# Substitutions in a minibinder against ETC complex subunit I

The target was ETC complex subunit I from Alphaproteobacteria.

Target sequence: MKMPNFDEKLRSPETAYETPLQVVHDNALSTDEKRRVLDAWRRDAEGLAEAANEGMAGGEPSRLREVALAQGLLDPPPAV

Starting binder sequence: SDEEKIAEKATDKVQEEIPSMSRRDIEELVGHLMTILMNSETVEELKVRLRWWFKENNVLELFNLNKEDEEIFVRIMSEAHEAYRKVLAENQ

Here is the predicted structure of the unmutated complex.
Amino acid sequence: MKMPNFDEKLRSPETAYETPLQVVHDNALSTDEKRRVLDAWRRDAEGLAEAANEGMAGGEPSRLREVALAQGLLDPPPAV
Amino acid sequence: SDEEKIAEKATDKVQEEIPSMSRRDIEELVGHLMTILMNSETVEELKVRLRWWFKENNVLELFNLNKEDEEIFVRIMSEAHEAYRKVLAENQ
């Protein structure tokens, strides 16, 4: 049975989750832990975009848009 | 689930009003907006949070949308919020 712990999620977010949005909904993580996982995922996504740029012209960054949108869900807006 | 049905209906409505947008992009965006919707107690809170989130995350640029498109999402998600609040009330 596969039950990745926080260290495994942090080390390899793409292996632990299907989508970055799933990190936001992971009730086993605190908000700080969610931020750390998404930050790590962003670094991974940026690295994949850099490698793709070197080898294949015109590709979109892998999951970078999805990660950025998920990161934006963790911070509450200012009160109105 | 009721949340999935609400999201699917919102996705259908957005597709009707923004035919040029791919369904995959709509589903991705609506999926994130549903998280904001479920955490908003009132429609006014929802609207403030949606507009703030669009601005802070450069959503218009990321999805090649204009301001009119943003207001379409705000309206459709506001209708979806009312439906969600009814589901919560019925599940008391």

All structures and outcomes described here were computed, and no affinity was measured.

1. The first variant combined E28Y and T35I, and ranked far lower than the starting design. Binder Glu28 had formed a salt bridge with target Arg65 while lying against the like-charged Glu66, and binder Thr35 had hydrogen-bonded to target His25. Tyrosine lacks the charge and isoleucine the hydroxyl, so either loss may have mattered, but the variant could not be placed reliably on the target.

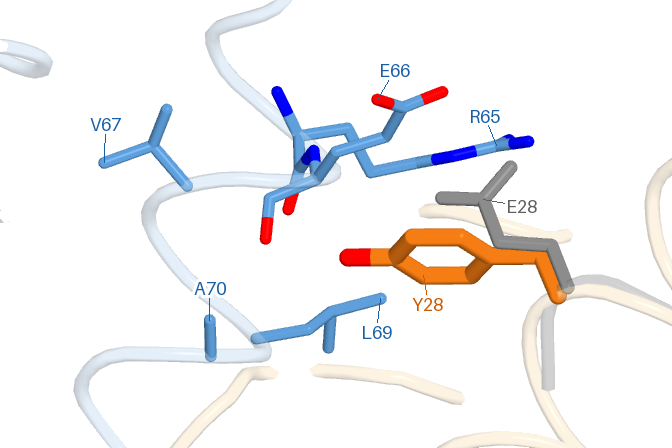
E28Y overlaid on the earlier pose near target Arg65, Glu66 and Leu69, with the old side chain gray, the new one orange and target residues blue. Each close-up shows one of several predicted models, with close polar atoms joined by dashes; the text follows the consensus of the predictions, so the two can differ.

2. L62E, made alone in the starting design, was predicted to weaken binding greatly. Binder Leu62 had rested against target Arg65. A glutamate might seem a natural partner for arginine, but no dependable model of the complex emerged to show such a pairing.

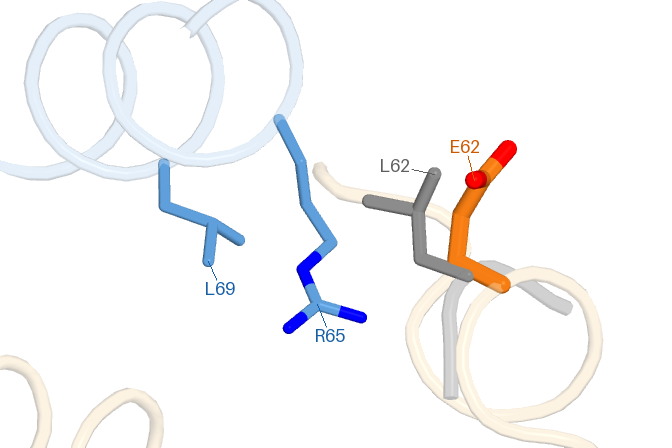
L62E overlaid on the earlier pose, with target Arg65 and Leu69.

3. L62Y, at the same position, ranked far below the starting design. A larger aromatic side chain replaced the leucine beside target Arg65, and the binding arrangement was again uncertain. Together, these two variants suggested that leucine's size and shape suited this spot in the starting design.

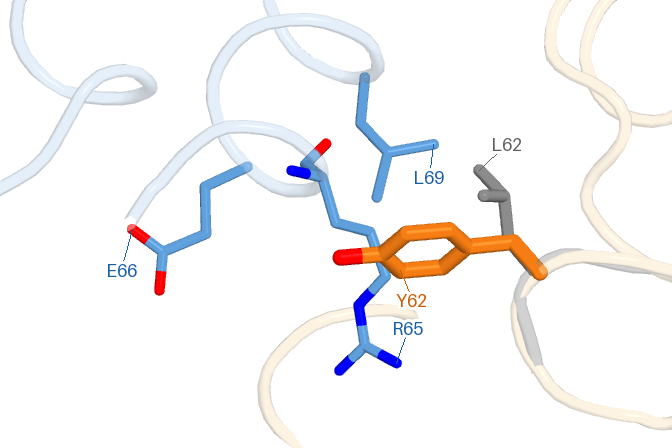
L62Y overlaid on the earlier pose, with target Arg65, Glu66 and Leu69.

4. Together, E28Q, N57D and F63L were expected to hurt badly. Glutamine removed the charge that binder Glu28 had offered target Arg65, and leucine removed the Phe63 ring that had lain against target Arg65 and Leu69. Binder Asn57 had only grazed target Ala68, Leu69 and Gly72. With no trustworthy model of the new complex, the cause remained open.

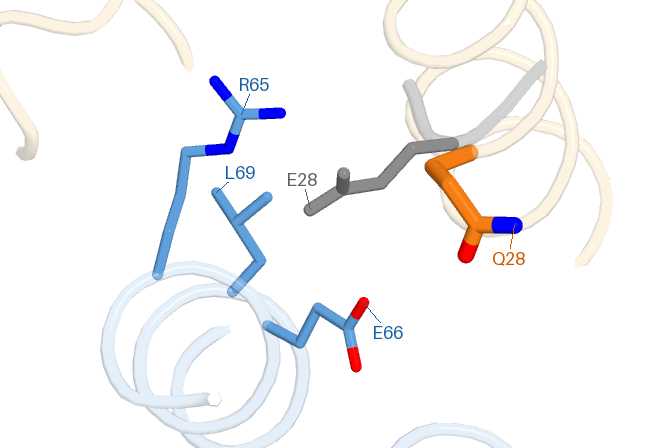
E28Q overlaid on the earlier pose, with target Arg65, Glu66 and Leu69.

5. N39R ranked higher than the starting design. Binder Asn39 had made no lasting contact, whereas the longer Arg39 hydrogen-bonded to the backbone of target Leu73, so its reach probably accounted for the gain. Binder Thr35 also settled against target His25. This variant became the best design so far.

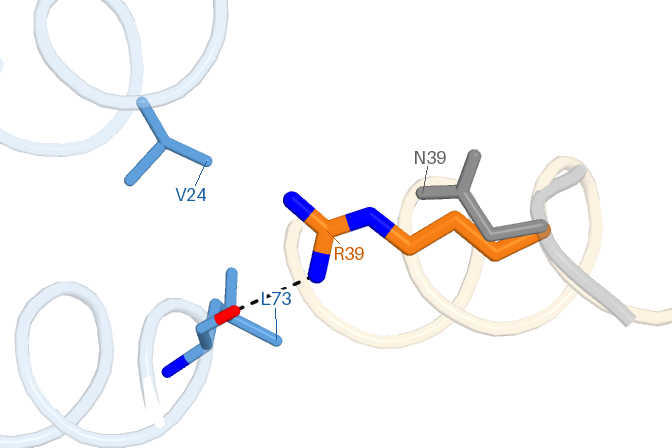
N39R with target Val24 and Leu73.

6. Adding T35V, W53F and F63Y was predicted to strengthen binding. Binder Val35 gave up threonine's hydrogen bond and packing with target His25 but stayed against Leu73. Binder Phe53 kept tryptophan's contacts with target Leu69 and Leu73 and added Gly72, while binder Tyr63 still lay against target Arg65 and Leu69. A better fit around the target's leucines was plausible, although no single substitution could be credited. All three were carried forward.

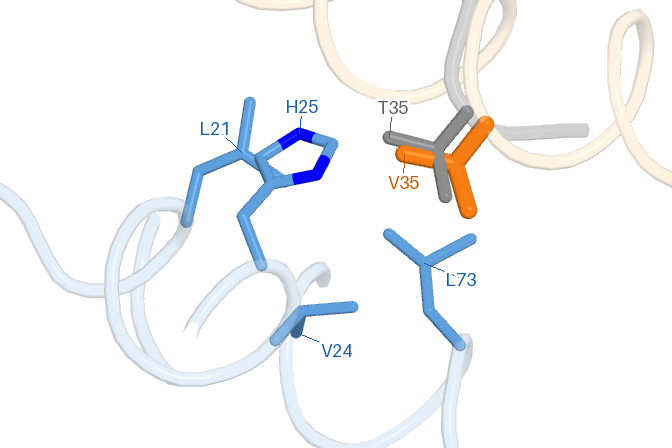
T35V with target Leu21, Val24, His25 and Leu73.

7. A variant with V35I, M38D and E45V ranked far lower than the best design so far. Binder Ile35 reached target Leu21 and His25 as well as Leu73, and binder Val45 gained contact with target Val80. Binder Asp38 lost methionine's faint touch on target His25. These contacts did not explain the drop, though aspartate's poor fit to helices may have contributed.

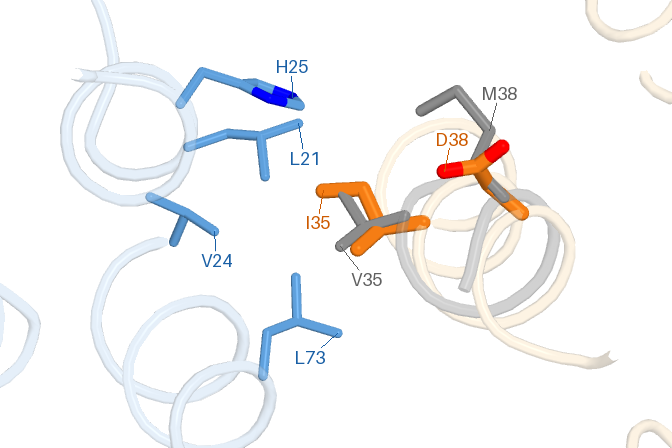
V35I and M38D with target Leu21, Val24, His25 and Leu73.

8. The combination of D25E, F53W and V59L was predicted to bind much more weakly. Binder Asp25 had formed a salt bridge with target Arg65, binder Phe53 had covered target Leu69, Gly72 and Leu73, and binder Val59 had just brushed that same Leu69. Each substitution added bulk, so crowding was possible, but the variant had no reliable placement. Tryptophan at 53 had been accommodated in the starting design.

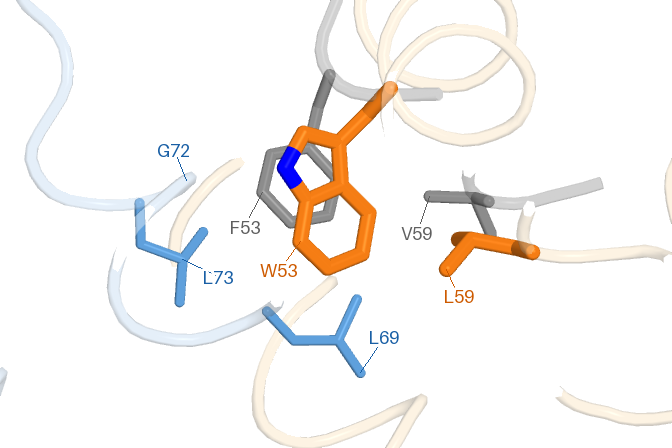
F53W and V59L with target Leu69, Gly72 and Leu73.

9. F53H with Y63Q was expected to hurt severely. The binder's Phe53 and Tyr63 rings had both met target Leu69, with the former also on Gly72 and Leu73 and the latter on Arg65. Smaller, more polar side chains would probably cover this largely nonpolar surface less well, although the new complex was too uncertain to show it.

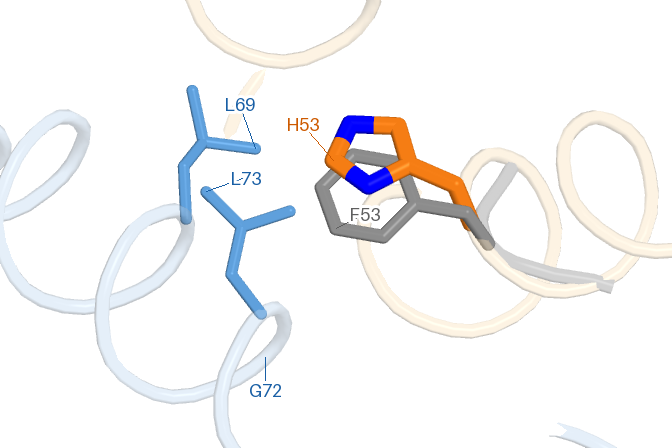
F53H overlaid on the earlier pose, with target Leu69, Gly72 and Leu73.

10. With H32F and E45Q, the binder was predicted to bind more tightly. Its His32 had touched target Leu21, Leu69 and Leu73, and Phe32 kept these while adding Glu66 and Ala70. Binder Gln45 gained contact with target Val80, and binder Trp52 with target Pro76. A nonpolar ring among leucines was a likely benefit, but H32F was not tested alone. Both substitutions joined the best design so far.

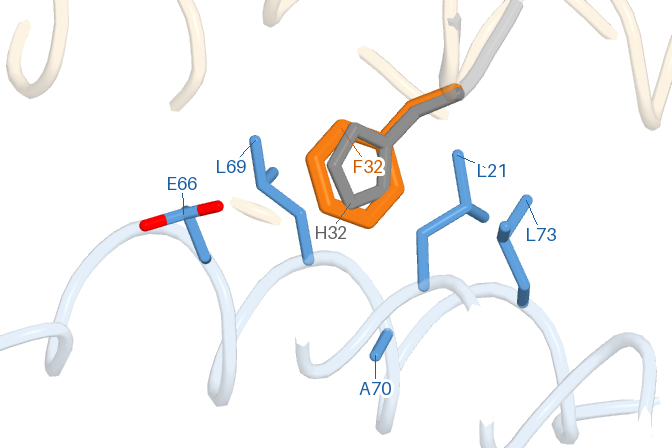
H32F with target Leu21, Glu66, Leu69, Ala70 and Leu73.

11. F54Q left the ranking essentially unchanged. Neither phenylalanine nor glutamine at binder position 54 held a contact with the target, which probably explained why so large a chemical change mattered so little. It was not kept.

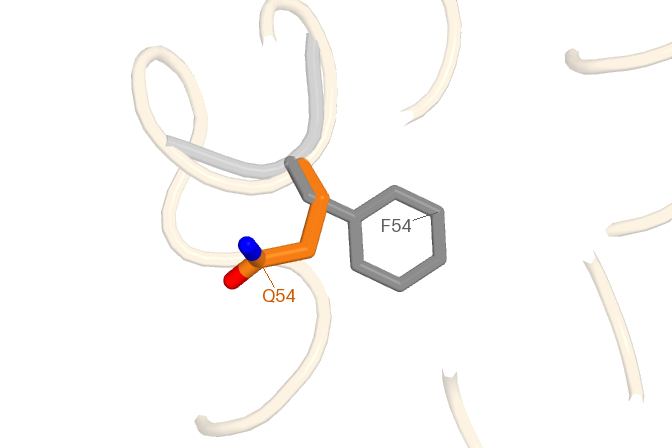
F54Q, with no target residue near enough to be drawn.

12. Pairing I36F with W52Y was predicted to weaken binding. Binder Phe36 met target Leu73, as isoleucine had. Binder Trp52 had stretched along target Asp75, Pro76, Pro77 and Pro78, but the smaller tyrosine reached only Pro77 and Pro78. Binder Arg39 also lost its hydrogen bond to the target backbone. Either loss could have contributed.

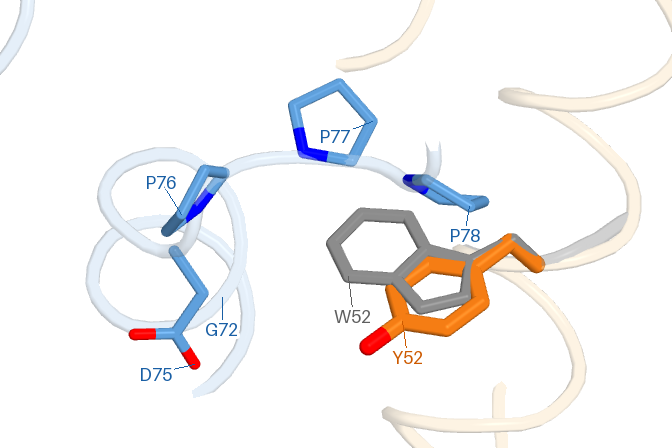
W52Y with target Gly72, Asp75, Pro76, Pro77 and Pro78.

13. F32Q and F53Y together ranked far lower than the best design so far. Binder Gln32 lost phenylalanine's contacts with target Glu66 and Ala70, and binder Trp52 lost target Asp75. Binder Tyr53 kept the ring's contacts and added a hydrogen bond to the backbone of target Leu69. That bond apparently could not offset reduced packing or the cost of burying polar groups among leucines.

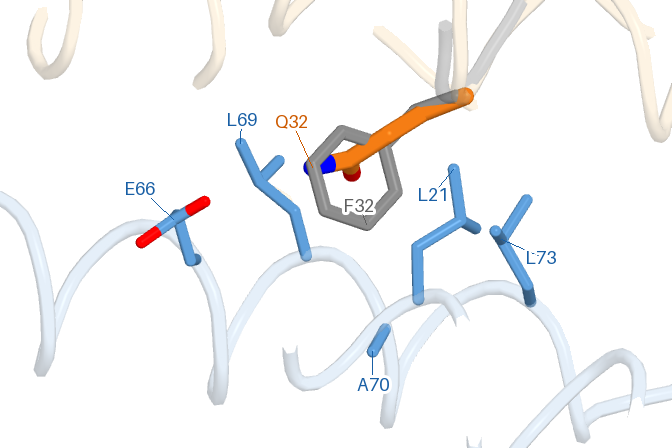
F32Q with target Leu21, Glu66, Leu69, Ala70 and Leu73.

14. The variant carrying E44L, L62E and N64G ranked about level with the best design so far and was not adopted. Binder Leu44 gained contact with target Val80, while binder position 64 stayed out of the interface. Binder Glu62 kept leucine's backbone hydrogen bond and packing with target Arg65 but lost Leu69. Unlike in variant 2, L62E was tolerated, perhaps owing to its companions or to the substitutions adopted since.

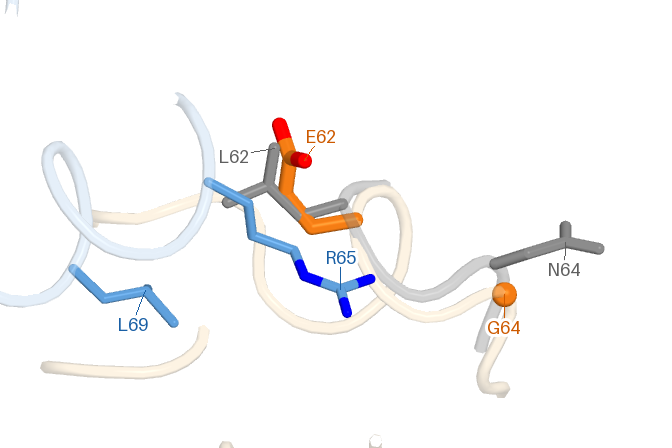
L62E and N64G with target Arg65 and Leu69.

15. Combining E56K, L62E and E90A made little difference to predicted binding. Binder Lys56 formed a new salt bridge with target Asp75, while binder Glu62 again lost target Leu69 and binder Phe53 lost target Gly72. Binder position 90 had no lasting contact either way. Gains and losses may have cancelled, or all been small, and none of the substitutions was kept.

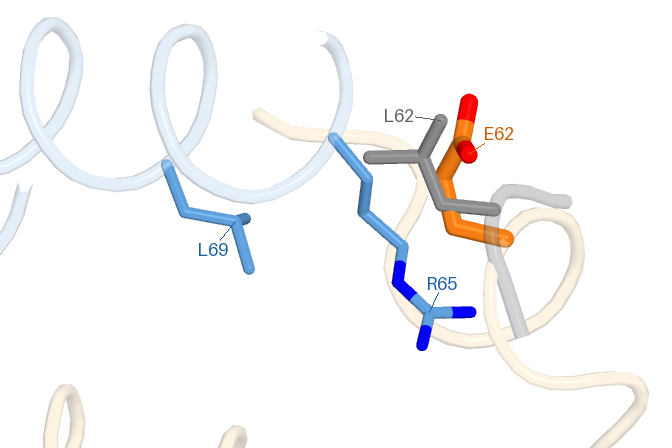
L62E with target Arg65 and Leu69.

16. On its own, E56K ranked about the same as the best design so far and was set aside. Binder Glu56 had lacked a steady partner, and lysine again paired with target Asp75. Salt bridges often yield little when the charges must shed water to meet, which may have applied here.

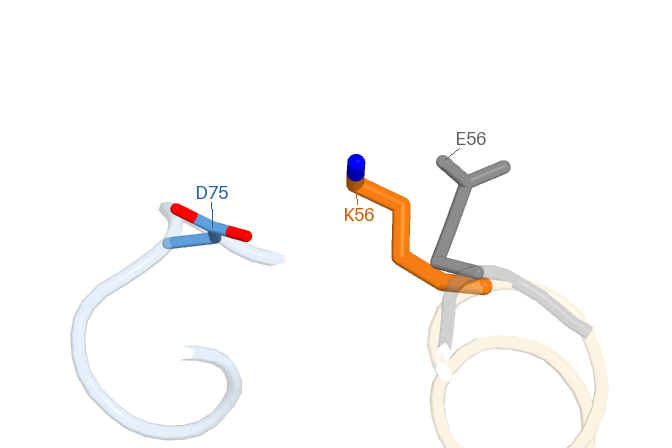
E56K with target Asp75.

17. E28V with F53L was predicted to weaken binding sharply. Binder Val28 still touched target Glu66 and removed the clash of like charges, but lost the salt bridge to Arg65. Binder Leu53 merely skimmed target Leu73, where phenylalanine had covered Leu69, Gly72 and Leu73. Both losses were plausible causes.

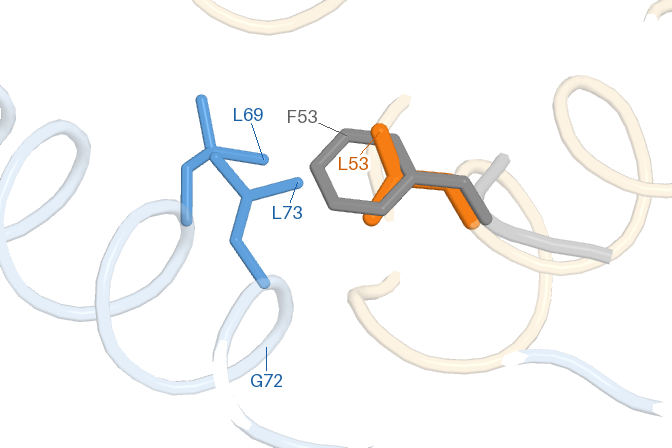
F53L with target Leu69, Gly72 and Leu73.

The best design overall was variant 10, carrying H32F, T35V, N39R, E45Q, W53F and F63Y. It ranked far higher than the starting design, and its interface was predicted with confidence.

Final binder sequence: SDEEKIAEKATDKVQEEIPSMSRRDIEELVGFLMVILMRSETVEQLKVRLRWFFKENNVLELYNLNKEDEEIFVRIMSEAHEAYRKVLAENQ

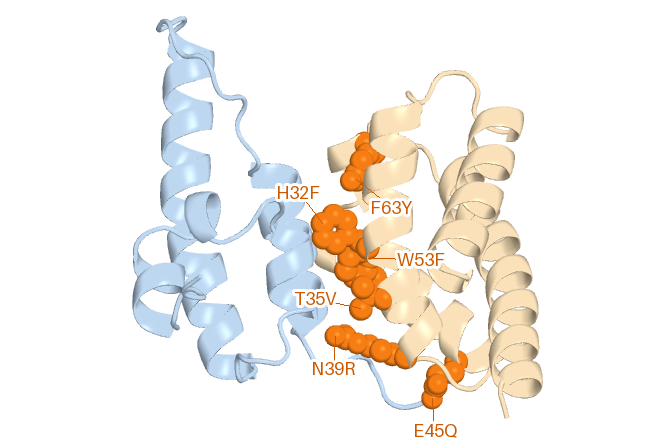
The final complex, with the target pale blue, the binder pale orange and side chains that differ from the start as orange spheres.

The predictions favored a binder that covered the target's Leu21, Leu69 and Leu73 with nonpolar side chains, supplied by Phe32, Val35, Ile36 and Phe53. Beside this patch, target Arg65 was paired with the binder's acidic Asp25 and Glu28 and flanked by its Leu62 and Tyr63. The binder's long Arg39 reached the backbone of target Leu73, the only gain traced to a single substitution. Along the target's proline-rich tail, the favored design placed the broad ring of Trp52, with binder Arg49 on target Pro77 and binder Gln45 and Val48 on target Val80.

The predictions disfavored variants that removed the binder's charge at 28, put polar side chains at 32 or 53, placed isoleucine at 35, shrank the ring at 52, or gave up the ring at 53 or 63, although all of these changes came with others. Leucine was the safest choice at 62, where tolerance of glutamate depended on the rest of the sequence. An extra salt bridge to target Asp75 brought no predicted benefit.